Researcher: The target is a DUF1090 domain-containing protein from Enterobacteriaceae: MKKYSLLLGLAIATGSLNTALAAEDCATRRVALERELHIAEQYNHHRKAAGLRQALAEVKAHCTPESVTAENRAEIRKLKRKVEDKQRALRETEEDLAEARHKGDGEKIVKYRRKLAEKRGELREAQMRLGEARGDRGWWE
The starting minibinder is: LEEKIRMLEELAEMARSEEAESKLIVGISKLEDLQEEGAPPEDLERLAQKILRAARRLIEADHNQ

Modelled complex:
């Protein structure tokens, strides 16, 4: 619970998919929070600044190379399960379509073709997220 | 460009490992994102050619495991 709260805070504070795609280290997290804190202080957003000071203190106290590595492994495992779930859903839809074709049920054939396209898109997105978490954004270099 | 993307999609269907398939999807998505962002056509073609060459080596290694 406490570790996931830190991750949610970082996602909000950075507000950027760019830092989620980089190999995050503790210095990157610290710099992002310091930048947000400077902006909040510059505009006299005192409640926000207090929250950012707390987040910065938590990063300084708890962020280690080991904790970043463990977080990355957990994320990859979660994304692998998501890919597997999407693959299963796709196969089930393919079976439903095959049954509808066997029975000659035209309305179900149309329905399951549309559902199949949706499931393919969901699988592709999950595969893309998994590849990005593994650091595959330039694998062809 | 469209021909090379289609070739990459065919290679992704040939992938035996989840890792190889995911890598190919990432490469295809990169080309599609750059195309949507309006990247110059010659830059897209050059990147697609590079990705396609790497993809063929990836699939060959994937099939030899």
């Amino acid at each position: 619970m406490k570790k996931y709260s830190l991750l949610l805070g970082l996602a909000i504070a950075t507000g950027s998919l760019n830092t989620a795609l980089a190999a995050e280290d503790c210095a990157t997290r610290r710099v992002a929070l310091e930048r947000e804190l400077h902006i909040a202080e510059q505009y006299n957003h005192h409640r926000k600044a207090a929250g950012l000071r707390q987040a910065l203190a938590e990063v300084k106290a708890h962020c280690t190379p080991e904790s970043v590595t463990a977080e990355n492994r957990a994320e990859i495992r979660k994304l692998k399960r998501k890919v597997e779930d999407k693959q299963r859903a796709l196969r089930e839809t393919e079976e439903d379509l095959a049954e509808a074709r066997h029975k000659g049920d035209g309305e179900k054939i149309v329905k399951y073709r549309r559902k199949l396209a949706e499931k393919r898109g969901e699988l592709r997105e999950a595969q893309m997220r998994l590849g990005e978490a593994r650091g595959d954004r330039g694998w062809w270099e | 460009l469209e021909e090379k993307i289609r070739m990459l999609e065919e290679l992704a269907e040939m992938a035996r490992s989840e890792e190889a398939e995911s890598k190919l999807i990432v490469g295809i998505s990169k080309l599609e994102d750059l195309q949507e962002e309006g990247a110059p056509p010659e830059d897209l073609e050059r990147l697609a050619q590079k990705i396609l060459r790497a993809a063929r080596r990836l699939i060959e290694a994937d099939h030899n495991q």

Modeller: Every structure and outcome here is a computed prediction, with no binding measurements behind it.

Researcher: The first mutant is p.Glu19Asp/p.Lys30His. On the binder's second helix, Glu19 grazes target Arg134 and Lys30 rests against target Trp140. Is it a stronger or weaker binder than the starting design?

Modeller: Weaker, by prediction, with no reliable placement on the target. Aspartate shortens an acidic side chain and histidine replaces a flexible one with a ring, but their effects can't be separated. The starting design remains the template, the best so far.

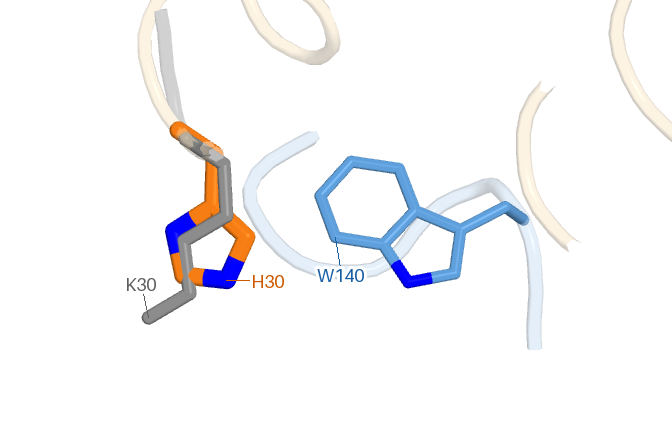
Binder p.Lys30His by target Trp140, overlaid on the template's pose, with the old side chain gray, the new orange and target residues blue. Dashes in these pictures mark polar contacts in a single prediction; a bond that most other predictions lack is treated as absent in the text.

Researcher: Binder Ser22 only brushes target Gln127, Leu130, Gly131 and Arg134. Is it correct to say that p.Ser22Val outperforms the template?

Modeller: Correct, by a wide predicted margin, and it becomes the template. Val22 packs against target Gln127, while binder Val26 shifts from target Gly131 to Met128 and Asp136. Binder Glu21 and Leu24 lose packing against target Gln127 and Trp139, respectively. A small nonpolar branch probably fills this spot better than a hydroxyl.

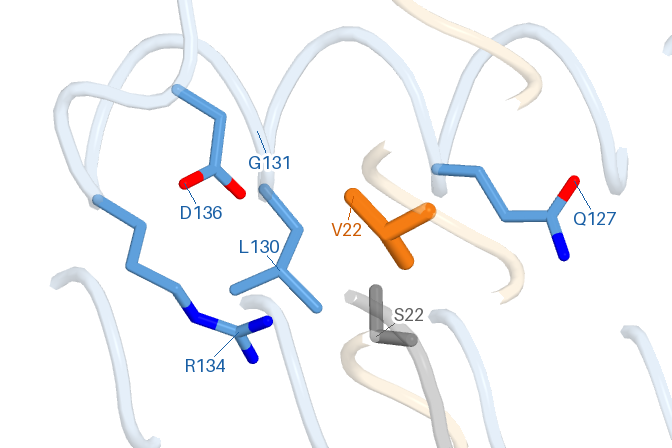
Binder p.Ser22Val among target Gln127, Leu130, Gly131, Arg134 and Asp136.

Researcher: Binder Val22 now meets target Gln127, and Ile51, on the third helix, meets target Trp140. Should I worry that p.Val22Thr/p.Ile51Phe might wreck binding?

Modeller: Yes, binding is predicted to worsen sharply, and no dependable pose emerges. Threonine has valine's shape but restores a hydroxyl, and phenylalanine may crowd the tryptophan. Either could be responsible.

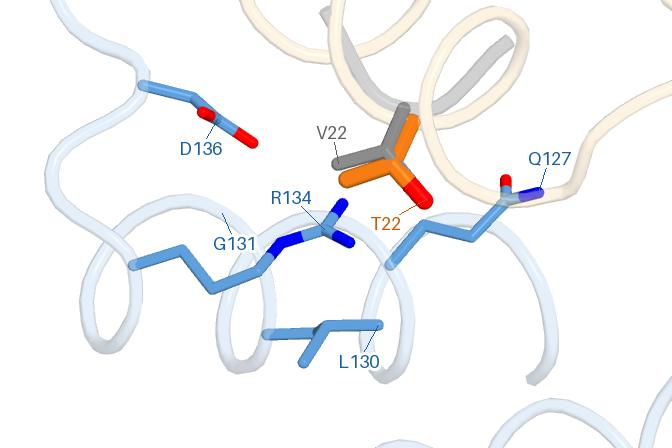
Binder p.Val22Thr near target Gln127, Leu130, Gly131, Arg134 and Asp136.

Researcher: Would p.Glu9Pro/p.Glu18Asn be a step backward? Binder Glu9, in the first helix, skims target Lys2. Glu18, in the second, lies against target Leu130 and forms a salt bridge with Arg134.

Modeller: Yes, a long way backward in the model, which can't place it with confidence. Proline tends to break helices and asparagine can't form that salt bridge, though neither effect is isolated.

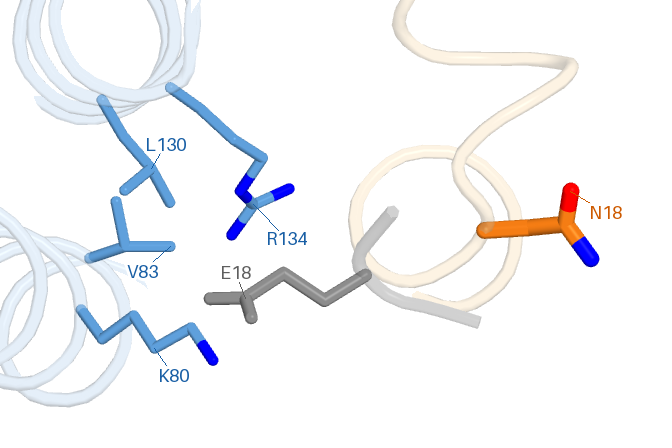
Binder p.Glu18Asn overlaid on the template's pose, with target Lys80, Val83, Leu130 and Arg134.

Researcher: Binder Ser29 touches target Met128, and Lys30 touches target Trp140. Can you tell me whether p.Ser29Thr/p.Lys30His damages the interface?

Modeller: No damage: it is predicted to benefit binding, and both swaps enter the template. Each residue keeps its partner, though binder Leu47 loses its packing on target Trp140. Threonine's extra methyl may suit methionine, and histidine's ring may suit tryptophan. His30 also appeared in a poorer mutant, with Asp19, so the credit belongs to the pair.

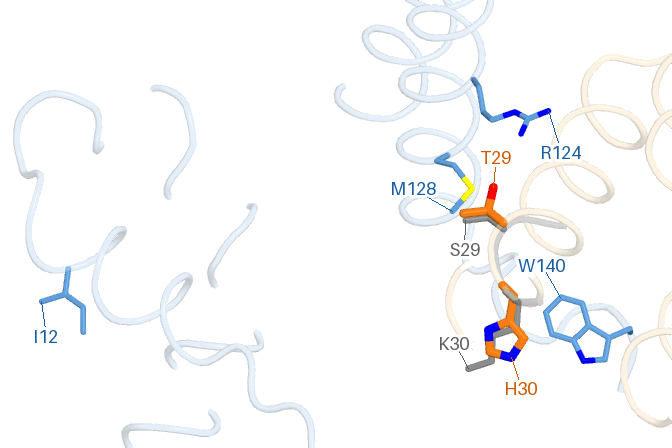
Binder p.Ser29Thr/p.Lys30His with target Ile12, Arg124, Met128 and Trp140.

Researcher: Is p.Glu18Ala/p.Val22Phe stronger or weaker than the template? Binder Glu18 contacts target Leu130 and Arg134, and Val22 contacts target Gln127.

Modeller: Weaker in the prediction, and it docks differently. Phe22 lies against another patch of the target, made of Ala23, Cys26, Cys63, Thr64, Pro65 and Val68, while Ala18 just reaches target Arg30. The ring may be too large for valine's place, although Glu18's contacts disappear too.

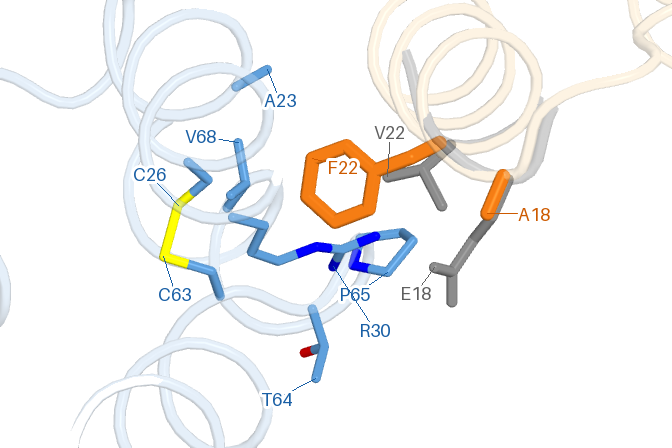
Binder p.Glu18Ala/p.Val22Phe, with the old binder overlaid on the new pose, near target Ala23, Cys26, Arg30, Cys63, Thr64, Pro65 and Val68.

Researcher: Binder Lys23 nestles against target loop residues Asp136 and Trp139, with a backbone hydrogen bond to Trp139. Is it correct that p.Lys23Met outperforms the template?

Modeller: Incorrect; it is predicted to underperform badly. Met23 keeps all those contacts, so they don't explain the drop, but the pose shifts. Methionine is similarly long yet uncharged, which suggests that lysine's positive charge near Asp136 helps position the binder.

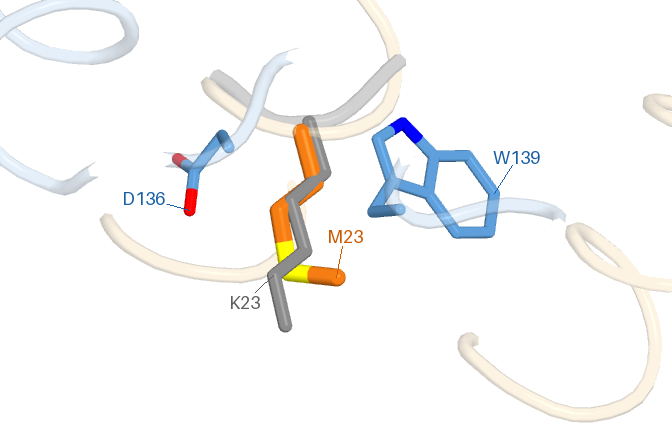
Binder p.Lys23Met beside target Asp136 and Trp139.

Researcher: Should I worry about p.Glu19Gln/p.Gly27Met? Binder Glu19 has slight contact with target Arg134, and Gly27 with target Trp139 and Trp140.

Modeller: Yes, predicted binding falls steeply, with no trustworthy pose. Glycine may leave room for the tryptophans that methionine takes away. Removing the charge at 19 could also contribute.

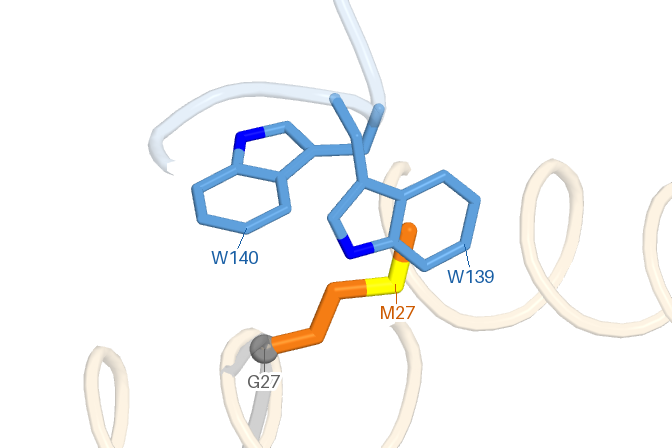
Binder p.Gly27Met overlaid on the template's pose, with target Trp139 and Trp140.

Researcher: Would p.Val22Ser/p.Gly27Lys be a step backward? Binder Val22 sits against target Gln127, and Gly27 at the edge of the target's two tryptophans.

Modeller: Yes, a large one computationally, and its placement is uncertain. Serine undoes the earlier favorable swap, which could account for much of the loss. Lysine may also crowd the tryptophans.

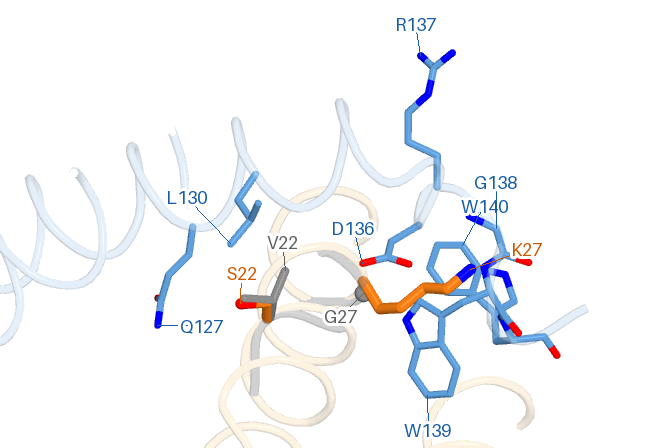
Binder p.Val22Ser/p.Gly27Lys overlaid on the template's pose, with target Gln127, Leu130 and the stretch from Asp136 to Trp140.

Researcher: Does p.Glu18Ser/p.Val22Ser damage the interface? It replaces the binder's contacts with target Leu130 and Arg134 at 18, and with Gln127 at 22.

Modeller: Yes, modelled binding suffers greatly, and no convincing pose remains. Two small polar side chains on neighboring helical turns probably offer too little packing surface.

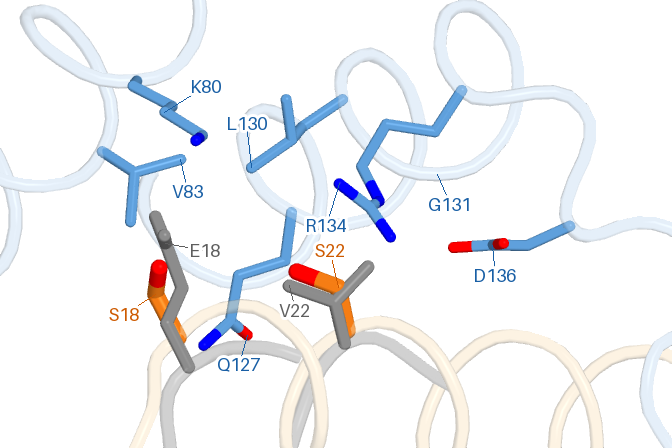
Binder p.Glu18Ser/p.Val22Ser with target Lys80, Val83, Gln127, Leu130, Gly131, Arg134 and Asp136.

Researcher: Is p.Val22Asn/p.Lys23Ile stronger or weaker? Binder Val22 leans on target Gln127, and Lys23 on target Asp136 and Trp139.

Modeller: Much weaker, the prediction says, without a settled pose. Position 22 turns polar and position 23 loses its charge. Both changes look unfavorable given the single swaps at those positions.

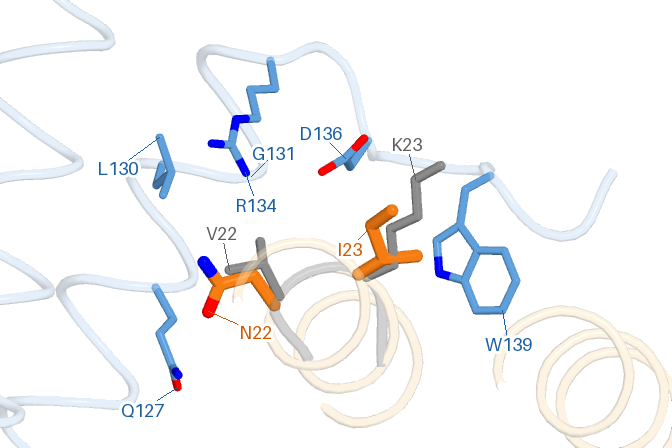
Binder p.Val22Asn/p.Lys23Ile overlaid on the template's pose, with target Gln127, Leu130, Gly131, Arg134, Asp136 and Trp139.

Researcher: Is it correct that p.Lys23Gly/p.Glu32Leu outperforms the template? Binder Lys23 meets target Asp136 and Trp139, and Glu32 forms a salt bridge with target Arg124.

Modeller: Incorrect; it is expected to bind far worse, and its position is unresolved. Glycine removes the lysine side chain and may loosen the helix, while leucine can't pair with arginine's charge. The salt bridge's own value stays unknown.

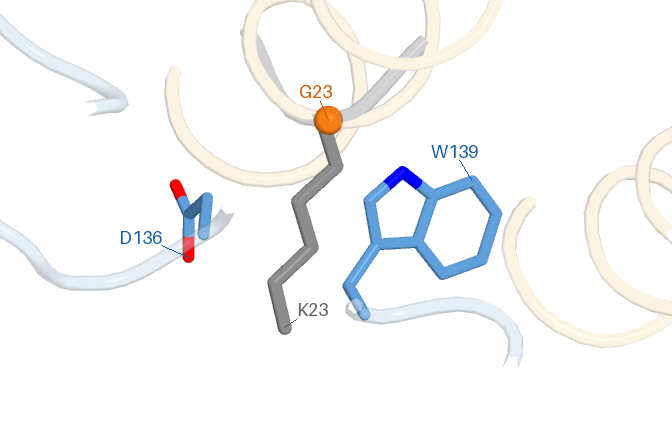
Binder p.Lys23Gly overlaid on the template's pose, with target Asp136 and Trp139.

Researcher: Binder Glu37, late in the second helix, has no consistent contact with the target. Should I worry about p.Glu37Gly?

Modeller: No, it seems to leave predicted binding about where it is. Gly37 makes no lasting contact either, so the position probably lies outside the interface. The template keeps Glu37.

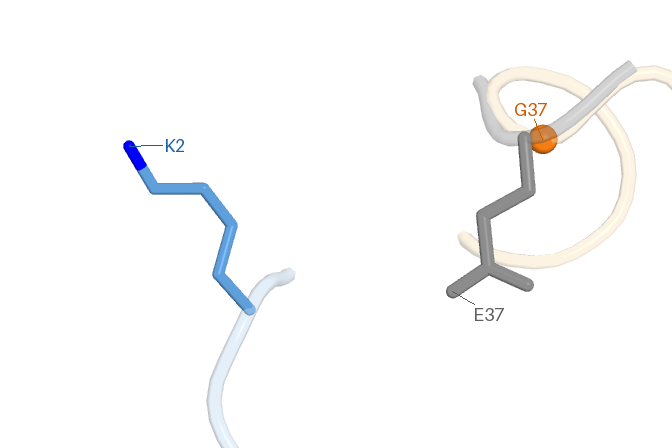
Binder p.Glu37Gly with target Lys2.

Researcher: Would p.Glu21Ala/p.Ala55Phe be a step backward? Binder Glu21 hydrogen-bonds to target Gln127, and Ala55, on the third helix, grazes target Trp139.

Modeller: Yes, predicted binding worsens. Ala21 loses the hydrogen bond and only brushes Gln127, while Phe55 still merely grazes Trp139. Binder Lys23 gains a salt bridge with target Asp136 and Leu47 regains target Trp140, but Leu58 loses its packing on Trp139. The losses apparently outweigh the gains.

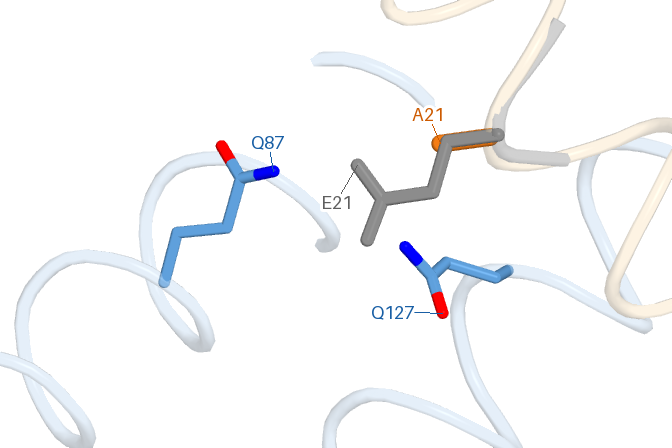
Binder p.Glu21Ala with target Gln87 and Gln127.

Researcher: Can you tell me whether p.Lys23Ala/p.Ala55Leu damages the interface? Binder Lys23 lies against target Asp136 and Trp139, and Ala55 is just within reach of Trp139.

Modeller: Yes, binding likely suffers heavily, and the model finds no firm pose. Losing lysine's reach and charge is a plausible cause, though extra bulk at 55 may add to it.

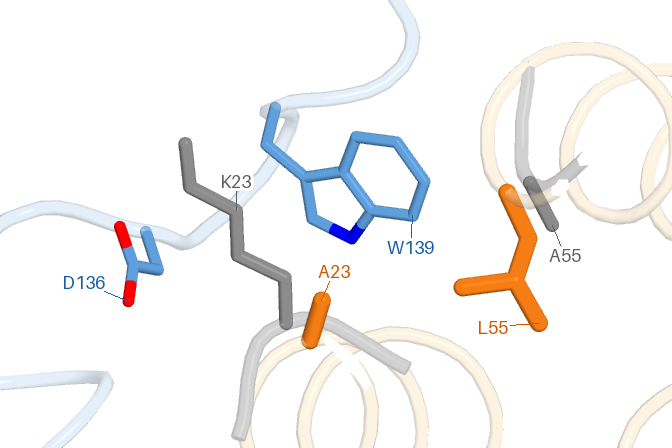
Binder p.Lys23Ala/p.Ala55Leu overlaid on the template's pose, with target Asp136 and Trp139.

Researcher: Is p.Lys23Thr/p.Glu37Val stronger or weaker? Binder Lys23 contacts target Asp136 and Trp139, while Glu37 has no regular partner.

Modeller: Far weaker by prediction, with no secure placement. Position 37 tolerated glycine, so the short, uncharged threonine at 23 is the likelier cause.

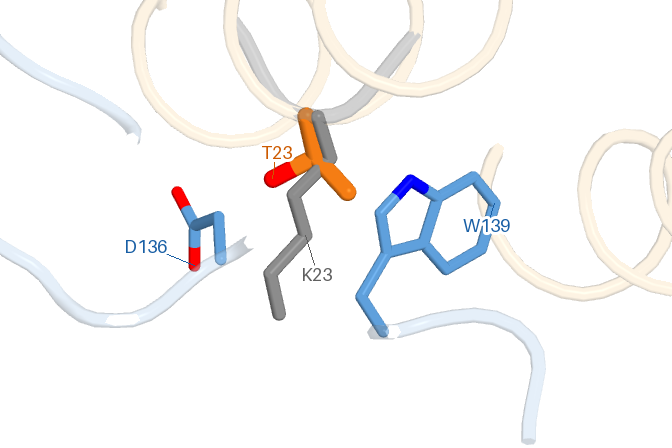
Binder p.Lys23Thr overlaid on the template's pose, with target Asp136 and Trp139.

Researcher: Is it correct that p.Glu18Ile/p.Glu42Ala outperforms the template? Binder Glu18 touches target Leu130 and pairs with Arg134, and Glu42, on the third helix, makes no persistent contact.

Modeller: Correct; it is predicted to bind better, and both swaps are kept. Ile18 packs against Lys80, Val83 and Glu84 on another target helix. Binder Glu19 gains a salt bridge with target Lys80, and Glu21 a hydrogen bond to target Gln87, although Lys23 comes close to the like charge of target Arg134. Glu18's salt bridge is evidently replaceable, perhaps because isoleucine offers nonpolar bulk that asparagine, alanine and serine lack. Ala42 has no steady contact, but its contribution can't be excluded.

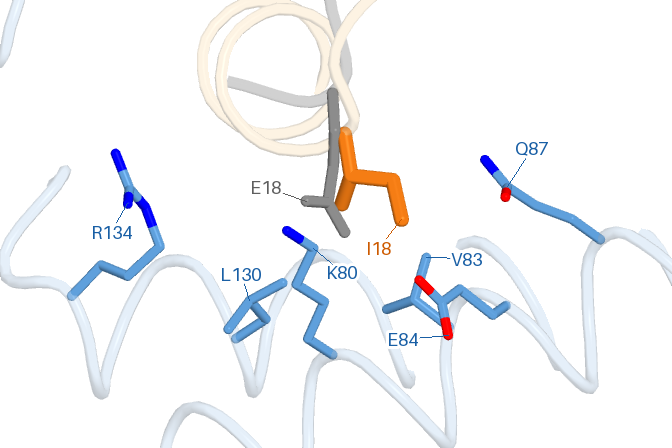
Binder p.Glu18Ile among target Lys80, Val83, Glu84, Gln87, Leu130 and Arg134.

Researcher: Which design is best overall?

Modeller: That one, carrying p.Glu18Ile/p.Ser22Val/p.Ser29Thr/p.Lys30His/p.Glu42Ala. It is predicted to bind far better than the starting design, with a confidently modelled interface. Its sequence is: LEEKIRMLEELAEMARSIEAEVKLIVGITHLEDLQEEGAPPADLERLAQKILRAARRLIEADHNQ

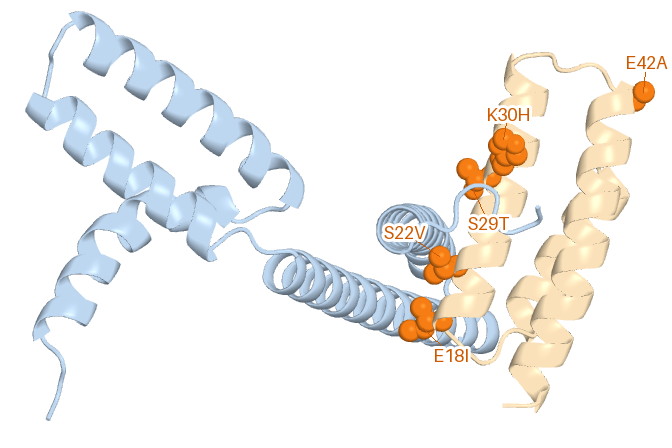
The final complex, with the target pale blue, the binder pale orange and side chains that differ from the start as orange spheres.

Researcher: What does this target want from a binder?

Modeller: The predictions favor nonpolar packing along the binder's second helix: isoleucine at 18 against target Val83 and its neighbors, compact valine at 22 against Gln127 and Leu130, and Ile25, Val26 and Thr29 around Met128. They favor lysine at 23, beside target Asp136 and Trp139. Those same predictions have binder His30, Leu47, Lys50, Ile51, Ala54 and Leu58 cradling the target's Trp139 and Trp140.

Polar partners complete the modelled interface: binder Glu19 with target Lys80, Glu21 with Gln87 and Gln127, Glu32 with Arg124, and Lys50 with Glu141.

The predictions argue most clearly against replacing Lys23 or returning to serine at 22. With less certainty, because those swaps come in pairs, they also disfavor other polar or bulky residues at 22, small ones at 18, losing Glu19 or Glu21, and added bulk at 27, 51 or 55.